Biochemist: The target is a DUF4936 family protein from a Betaproteobacteria bacterium, possibly just one domain of it.

Target sequence: MEHWFVYYKLPQREALALLPRLREMIDTVATATGVRARLLRKLGNETEPTTLMETYERIDDAAAFDAALRDALARAALPAAALQARRTERFGDL

Starting nanobody sequence: EVQLVESGGGLVQAGGSLRLSCVASGITISNDLMAWYRQPPGNERDWVATIVDGKKNYADSVKGRFTVSRDNAKNTLYLQMNSLEPEDTATYYCWDDKANIWGQGTLVTVSS

The predicted pose of the binder on its target:
Amino acid sequence: MEHWFVYYKLPQREALALLPRLREMIDTVATATGVRARLLRKLGNETEPTTLMETYERIDDAAAFDAALRDALARAALPAAALQARRTERFGDL
Amino acid sequence: EVQLVESGGGLVQAGGSLRLSCVASGITISNDLMAWYRQPPGNERDWVATIVDGKKNYADSVKGRFTVSRDNAKNTLYLQMNSLEPEDTATYYCWDDKANIWGQGTLVTVSS
Repeated sequence: MEHWFVYYKLPQREALALLPRLREMIDTVATATGVRARLLRKLGNETEPTTLMETYERIDDAAAFDAALRDALARAALPAAALQARRTERFGDL
Repeated sequence: EVQLVESGGGLVQAGGSLRLSCVASGITISNDLMAWYRQPPGNERDWVATIVDGKKNYADSVKGRFTVSRDNAKNTLYLQMNSLEPEDTATYYCWDDKANIWGQGTLVTVSS
């Protein structure tokens, strides 16, 4: 199984304003695919910028998951700063 | 090298139309999630429209006036802008999800 970790840095004010939209996006993906989805914040130095992380765990079908995530991302209308900073790390079970 | 190059911007009177193009090179954009964003002078870059697998979504402010489309044979994303308003004045950028890249932008100025 695969697990995907998607993260980006934003100024804290923007990150806070984005949370409802991000929760809706990841909930849509979780509902469509059955994966375990969470939204996390990096702990530590809180001055700026903050790091947000979307986690998607227990991915059975990576192609179907990727399609569902792309569909949800298309509707989320994320700010350009989040898209520009967006990075994805894919992990598999040992 | 992977690039997106926007073109088609310019000065247009309110009520007019423009078509923006975003030509991709170094990647094939068929079925990619792609978007148009715009940055009004002195403001943040705001979402305008997205396309993925033929599905299209629009910001409320442009719905009914703007149309996003893609020509896979020409590897080009388009934004048809009709009924332009002064509030549409901005630099317009295209974005591709797969490569996570932006173009350099094309300026649209709408005069009253």

Structural biologist: Every structure and outcome here is a computer prediction of binding, not a measurement.

Biochemist: Numbering sequentially along each chain, what happens when the binder's aspartate 32, in CDR1, goes to asparagine?

Structural biologist: Asp32 has no lasting contact with the target, and the design scores level with the parent sequence. Asn32 makes none either, so the charge here seems to matter little. The parent stays.

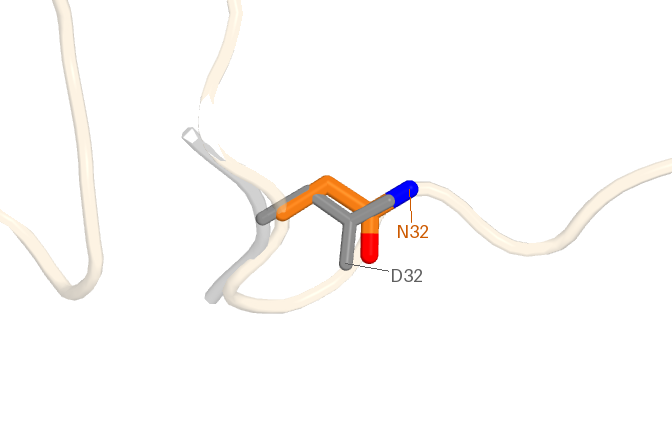
Aspartate 32 to asparagine, with the old side chain gray and the new one orange; target residues, blue in these close-ups, are too distant to appear. In every panel, a dashed line is a polar contact in that particular model; a bond that most other predictions lack is treated as absent in the text.

Biochemist: And aspartate 53 to glutamate, in CDR2?

Structural biologist: Asp53 also lacks a steady partner. The mutation leaves predicted stability about the same and is not kept. The longer Glu53 does form a salt bridge with the target's Arg70, but an exposed ion pair may gain little over contact with water.

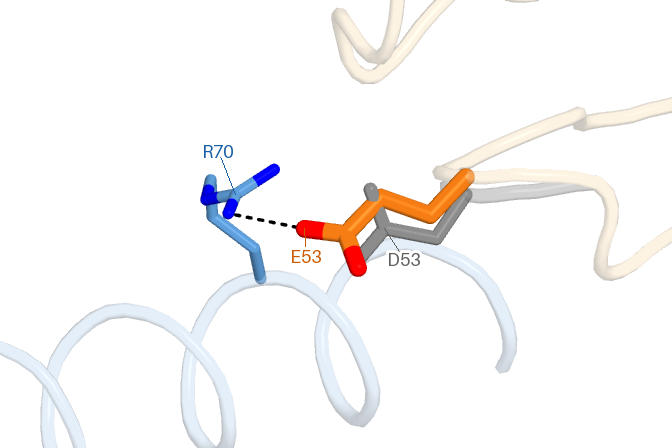
Aspartate 53 to glutamate, with the target's Arg70.

Biochemist: What about asparagine 57 to tryptophan, also in CDR2?

Structural biologist: Asn57 grazes the target's Ala74 and Arg75. This design scores far below the parent. The nanobody docks differently, with Trp57 against the target's Gln12 and Leu16. The large ring may fit poorly in the original arrangement.

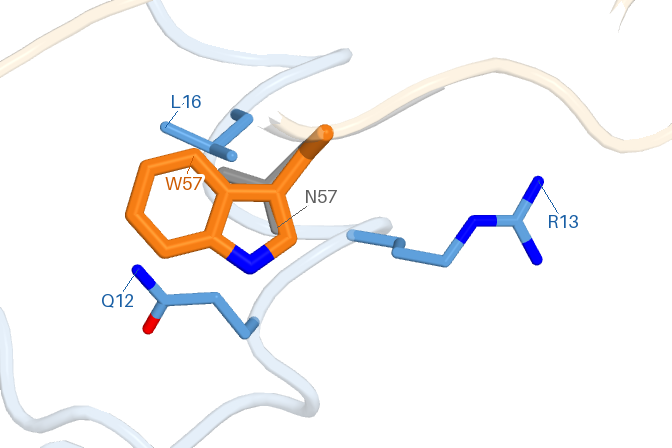
Asparagine 57 to tryptophan, with the old binder overlaid on the new pose and the target's Gln12, Arg13 and Leu16.

Biochemist: Back in CDR1, how does leucine 33 to aspartate fare?

Structural biologist: Leu33 rests against Arg70, Leu73 and Ala74 on a target helix. The mutation is predicted to destabilize the complex severely, and no reliable docking emerges. A carboxylate probably pays too much to shed its water against that largely nonpolar patch.

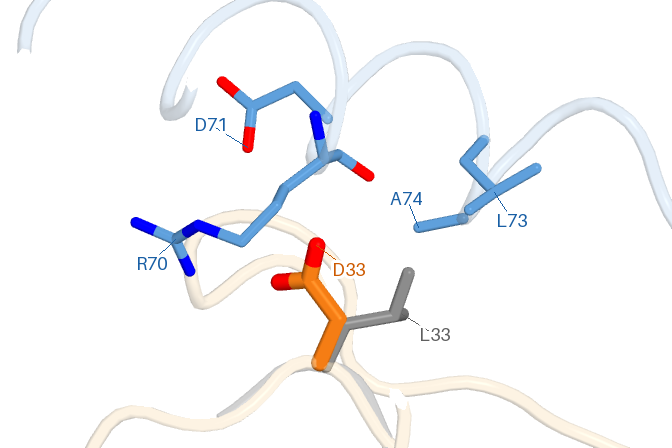
Leucine 33 to aspartate, overlaid on the earlier pose, with the target's Arg70, Asp71, Leu73 and Ala74.

Biochemist: Suppose the mutation is leucine 33 to valine.

Structural biologist: Giving up the same leucine contacts, the design scores far below the parent, and its placement is uncertain. Being nonpolar is apparently not enough. Valine branches right next to the backbone, which may be the wrong shape.

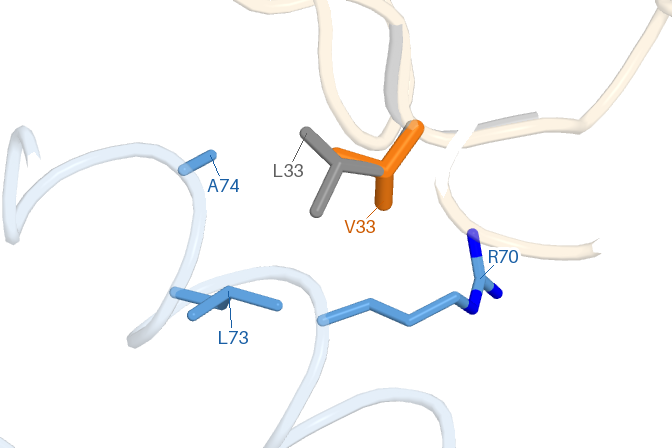
Leucine 33 to valine, overlaid on the earlier pose, with the target's Arg70, Leu73 and Ala74.

Biochemist: And leucine 33 to tyrosine?

Structural biologist: Putting a ring where leucine meets the helix is predicted to destabilize the complex greatly. Again there is no trustworthy arrangement to inspect, though I suspect crowding. Leu33 stays in the parent.

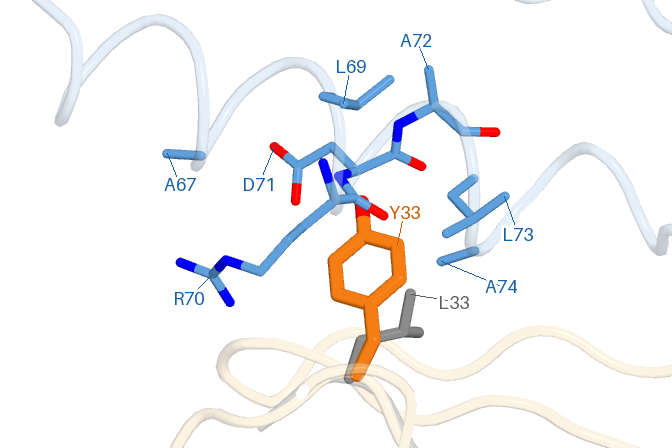
Leucine 33 to tyrosine, overlaid on the earlier pose, with target residues including Arg70, Asp71, Leu73 and Ala74.

Biochemist: What does threonine 50 to asparagine do in CDR2?

Structural biologist: Thr50 lies against the target's Ala74 and hydrogen bonds to its backbone. The design scores above the parent and takes its place. Asn50 makes the same contacts, so they don't explain the gain, although its amide might offer better bonding geometry.

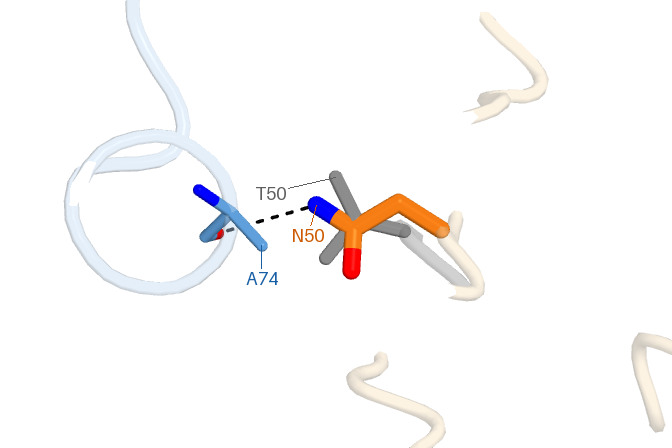
Threonine 50 to asparagine, with the target's Ala74.

Biochemist: In CDR3, what about tryptophan 95 to isoleucine?

Structural biologist: Trp95 leans on the target's Leu83. A large destabilization is predicted, so the tryptophan stays. Ile95 finds no steady contact and the nanobody shifts. The binder's Leu33 loses the target's Leu73, and its framework Tyr37 no longer presses against Ala80 and Leu83. The broad ring seems to support the packing around it.

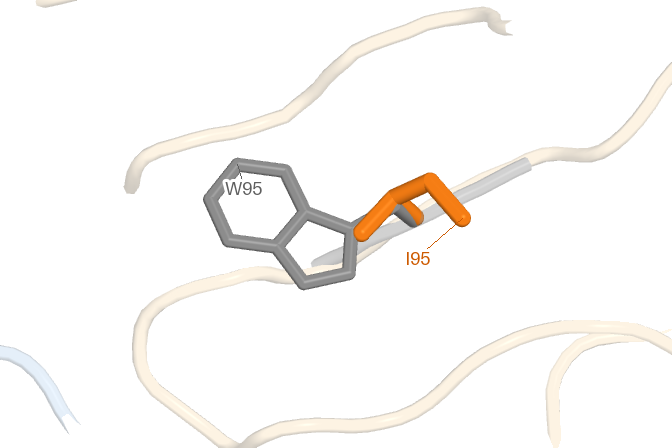
Tryptophan 95 to isoleucine, with the old binder overlaid on the new pose and no target residue near enough to draw.

Biochemist: And aspartate 97 to tyrosine, in the same loop?

Structural biologist: Asp97 only brushes the target's Arg70 and Leu73. This mutation is predicted to stabilize the complex, and it joins Asn50 in the parent sequence. Tyr97 lies against the target's Asp66, Arg70 and Leu73 and hydrogen bonds to Asp66. The ring likely covers nonpolar surface that aspartate cannot. Elsewhere, the binder's Val52 gains packing with Arg70 and its Asp53 a salt bridge to it, while its Lys55 loses a salt bridge with the target's Asp71.

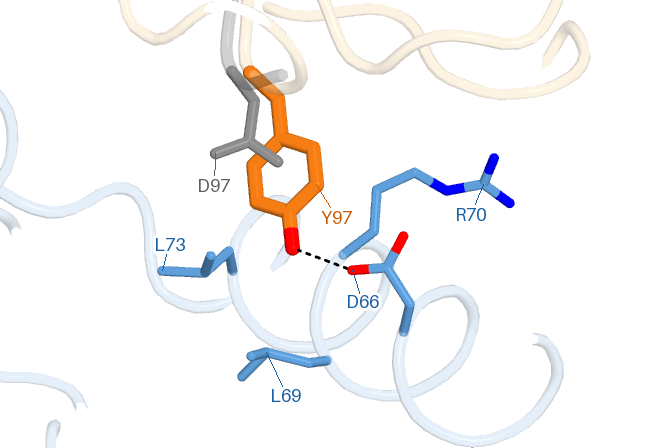
Aspartate 97 to tyrosine, with the target's Asp66, Leu69, Arg70 and Leu73.

Biochemist: What if asparagine 31 to histidine, aspartate 32 to glutamate and tyrosine 97 to tryptophan come together?

Structural biologist: In the parent, Asn31 makes a backbone hydrogen bond to the target's Arg70, Asp32 skims that arginine, and Tyr97 has the contacts just described. The combination scores far below the parent and is dropped. His31 keeps the backbone bond, Glu32 has no stable partner, and Trp97 keeps the packing but lacks the bond to Asp66. The binder's Glu44 also comes near the target's like-charged Glu14, while a similar pairing of the binder's Asp53 with Asp71 disappears. The lost bond could contribute, but no single mutation can be blamed.

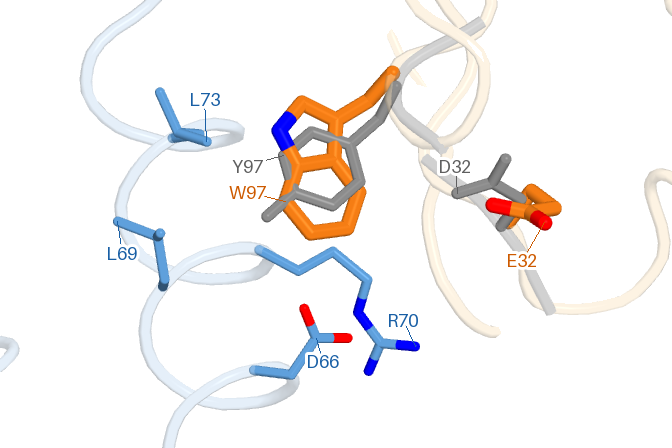
Tyrosine 97 to tryptophan and aspartate 32 to glutamate, with the target's Asp66, Leu69, Arg70 and Leu73.

Biochemist: How does leucine 33 to valine do with Asn50 and Tyr97 in place?

Structural biologist: Leu33 still sits against the target's Arg70, Leu73 and Ala74. The design falls far below the parent in score, with no dependable docking. The gains elsewhere evidently don't make valine acceptable.

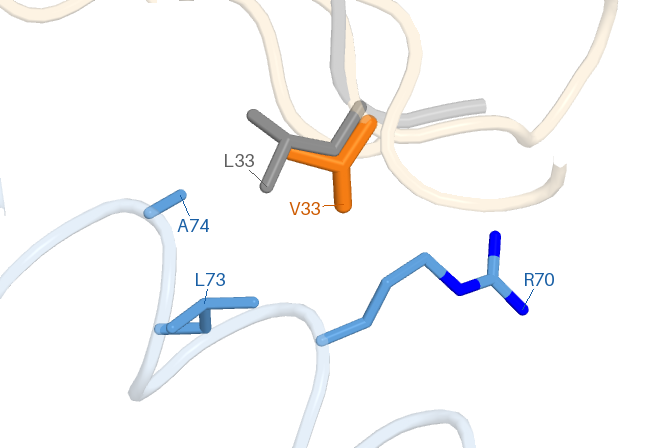
Leucine 33 to valine in the Tyr97 background, with the target's Arg70, Leu73 and Ala74.

Biochemist: What about lysine 55 to aspartate, in CDR2?

Structural biologist: Lys55 now has no persistent contact, yet the mutation is predicted to destabilize the complex sharply and is left behind. Asp55 has none either, so direct contacts don't account for it. In this pose, a negative charge may be unwelcome near the target's Asp71.

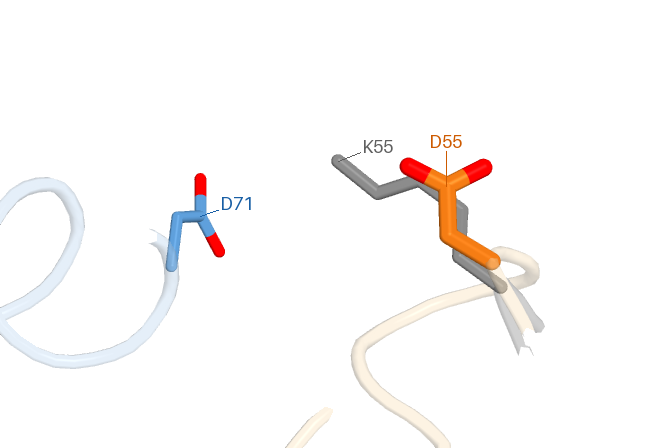
Lysine 55 to aspartate, with the target's Asp71.

Biochemist: Take leucine 33 to proline, asparagine 57 to methionine and lysine 98 to proline together, one in each CDR.

Structural biologist: Leu33 holds its helix contacts, Asn57 just reaches the target's Ala74, and Lys98 touches nothing consistently. The design scores above the parent, so all three are carried forward. The nanobody shifts: Pro33 meets the target's Arg70 and Asp71, Met57 lies along Arg75, and Pro98 lightly touches Arg70. The binder's Val52 moves from Arg70 to Asp71 and Ala74, and its Arg45 gains a backbone-to-backbone hydrogen bond with Ala80. Asn31 loses its bond to Arg70, and Asn50 its packing against Ala74. The prolines may stiffen the loops in a shape that suits this new seating, but the credit belongs to the set.

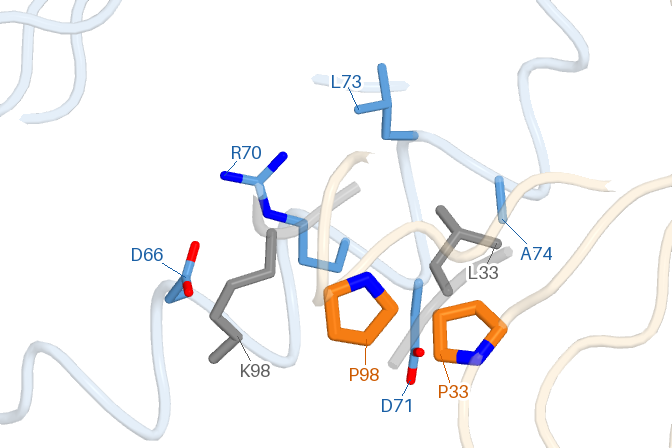
Leucine 33 to proline and lysine 98 to proline, with the target's Asp66, Arg70, Asp71, Leu73 and Ala74.

Biochemist: What does lysine 55 to aspartate do in this parent?

Structural biologist: Lys55 is still without a steady partner. This time predicted stability is essentially unchanged, and the parent stays. Asp55 forms a salt bridge with the target's Arg75. The shifted pose probably gives the same charge friendlier surroundings.

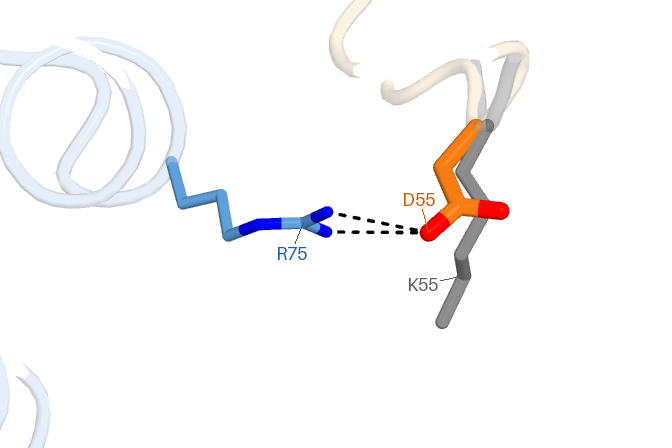
Lysine 55 to aspartate in the Pro33 background, with the target's Arg75.

Biochemist: And methionine 57 to aspartate?

Structural biologist: Met57 lies against the target's Arg75. The design scores on a par with the parent, which keeps its methionine. Asp57 makes no lasting contact, so that packing looks dispensable. The earlier gain may owe more to one or both prolines.

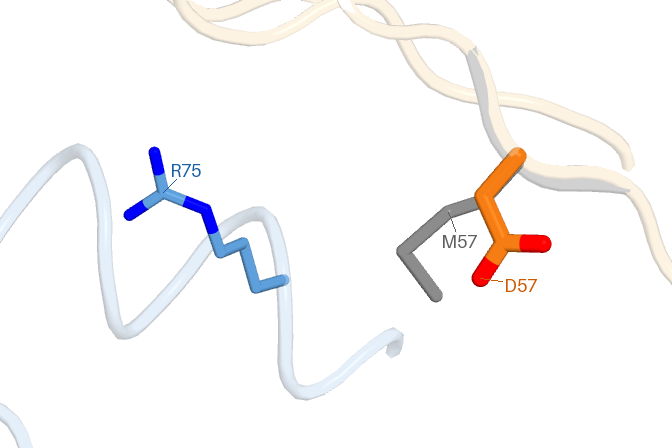
Methionine 57 to aspartate, with the target's Arg75.

Biochemist: What happens with aspartate 53 to glycine?

Structural biologist: Asp53 has only a glancing contact with the target's Arg75. The prediction is a heavily destabilized complex with no well-defined placement, so the aspartate stays. Such a faint contact hardly explains that. Glycine may loosen CDR2, whereas glutamate, tolerated earlier, would not.

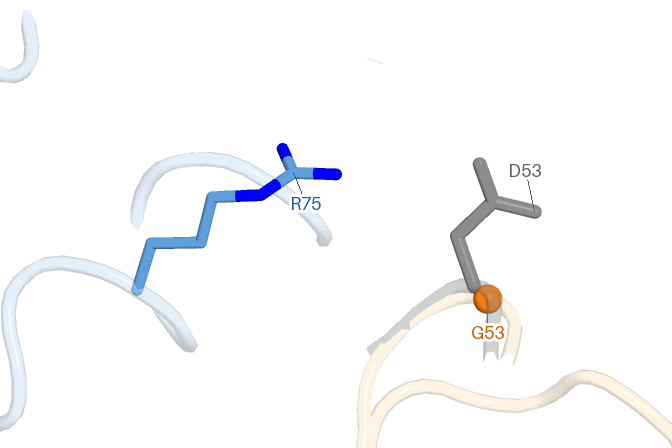
Aspartate 53 to glycine, overlaid on the earlier pose, with the target's Arg75.

Biochemist: How about proline 33 to isoleucine?

Structural biologist: Pro33 nestles against the target's Arg70 and Asp71. The design scores far below the parent and cannot be docked with confidence. Like valine, isoleucine branches next to the backbone, and it also lacks proline's rigidity. Either could spoil a close fit.

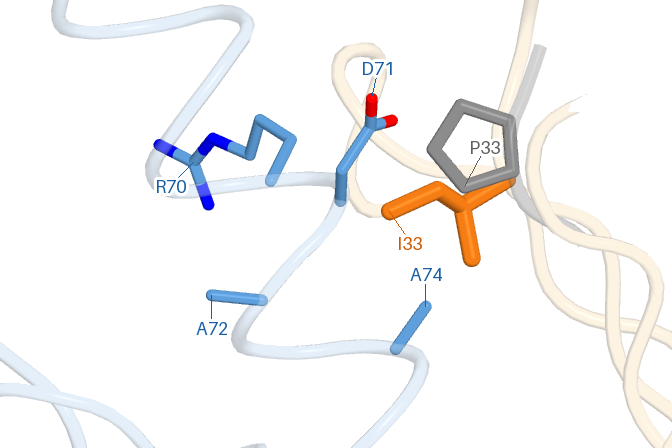
Proline 33 to isoleucine, overlaid on the earlier pose, with the target's Arg70, Asp71, Ala72 and Ala74.

Biochemist: And tyrosine 97 to leucine?

Structural biologist: In the shifted pose, Tyr97 spans the target's Arg70, Leu73, Ala74 and Leu83. Replacing it is predicted to destabilize the complex greatly, leaving no credible binding arrangement. Leucine is probably too short to cover that surface as the flat ring does.

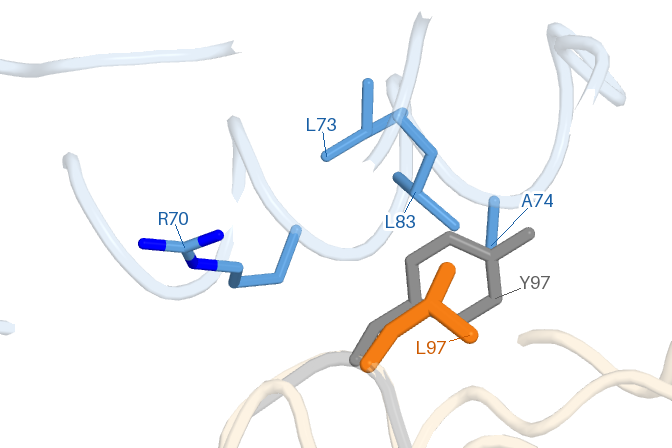
Tyrosine 97 to leucine, overlaid on the earlier pose, with the target's Arg70, Leu73, Ala74 and Leu83.

Biochemist: Which design comes out best overall?

Structural biologist: The one carrying Pro33, Asn50, Met57, Tyr97 and Pro98. It scores far above the starting nanobody, and its interface is predicted with confidence.

Final sequence: EVQLVESGGGLVQAGGSLRLSCVASGITISNDPMAWYRQPPGNERDWVANIVDGKKMYADSVKGRFTVSRDNAKNTLYLQMNSLEPEDTATYYCWDYPANIWGQGTLVTVSS

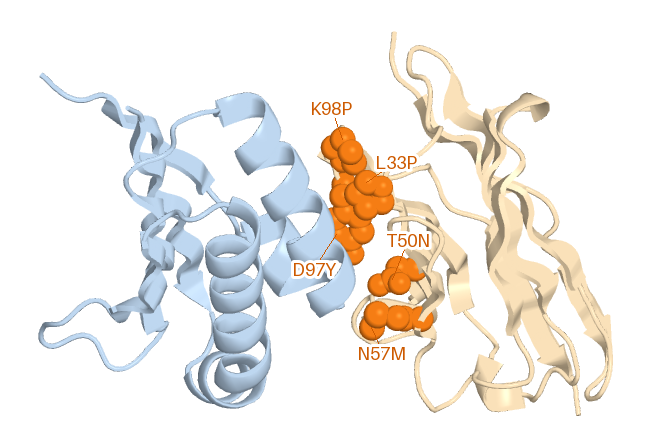
The whole final complex, with the target pale blue, the binder pale orange and the side chains that differ from the start as orange spheres.

Biochemist: So what does this target want from a binder?

Structural biologist: The predictions favor covering its stretch from Arg70 to Gln84, two helical segments and the loop between them, with aromatic side chains and hydrogen bonds to its backbone. The binder's Trp95 on Leu83 and Tyr97 across Arg70, Leu73, Ala74 and Leu83 are central. Position 50 favors asparagine, bonding to the backbone of Ala74. Position 33 is shape-sensitive, accepting leucine in the original pose or proline alongside Pro98 and Met57.

Other binder residues contribute contacts but are never varied. Tyr37 bonds to the backbone of the target's Leu78 and covers Pro79, Ala80 and Leu83. Arg45 meets Ala80, Trp47 meets Ala77, Val52 lies against Asp71, Ala74 and Arg75, and Trp102 covers Ala80, Leu83 and Gln84.

The predictions disfavor trading the rings at binder positions 95 and 97 for isoleucine and leucine respectively, as well as aspartate, valine, isoleucine or tyrosine at 33, glycine at 53 and tryptophan at 57. Aspartate at 55 depends on the pose, and the salt bridges added by Glu53 and Asp55 bring no predicted gain.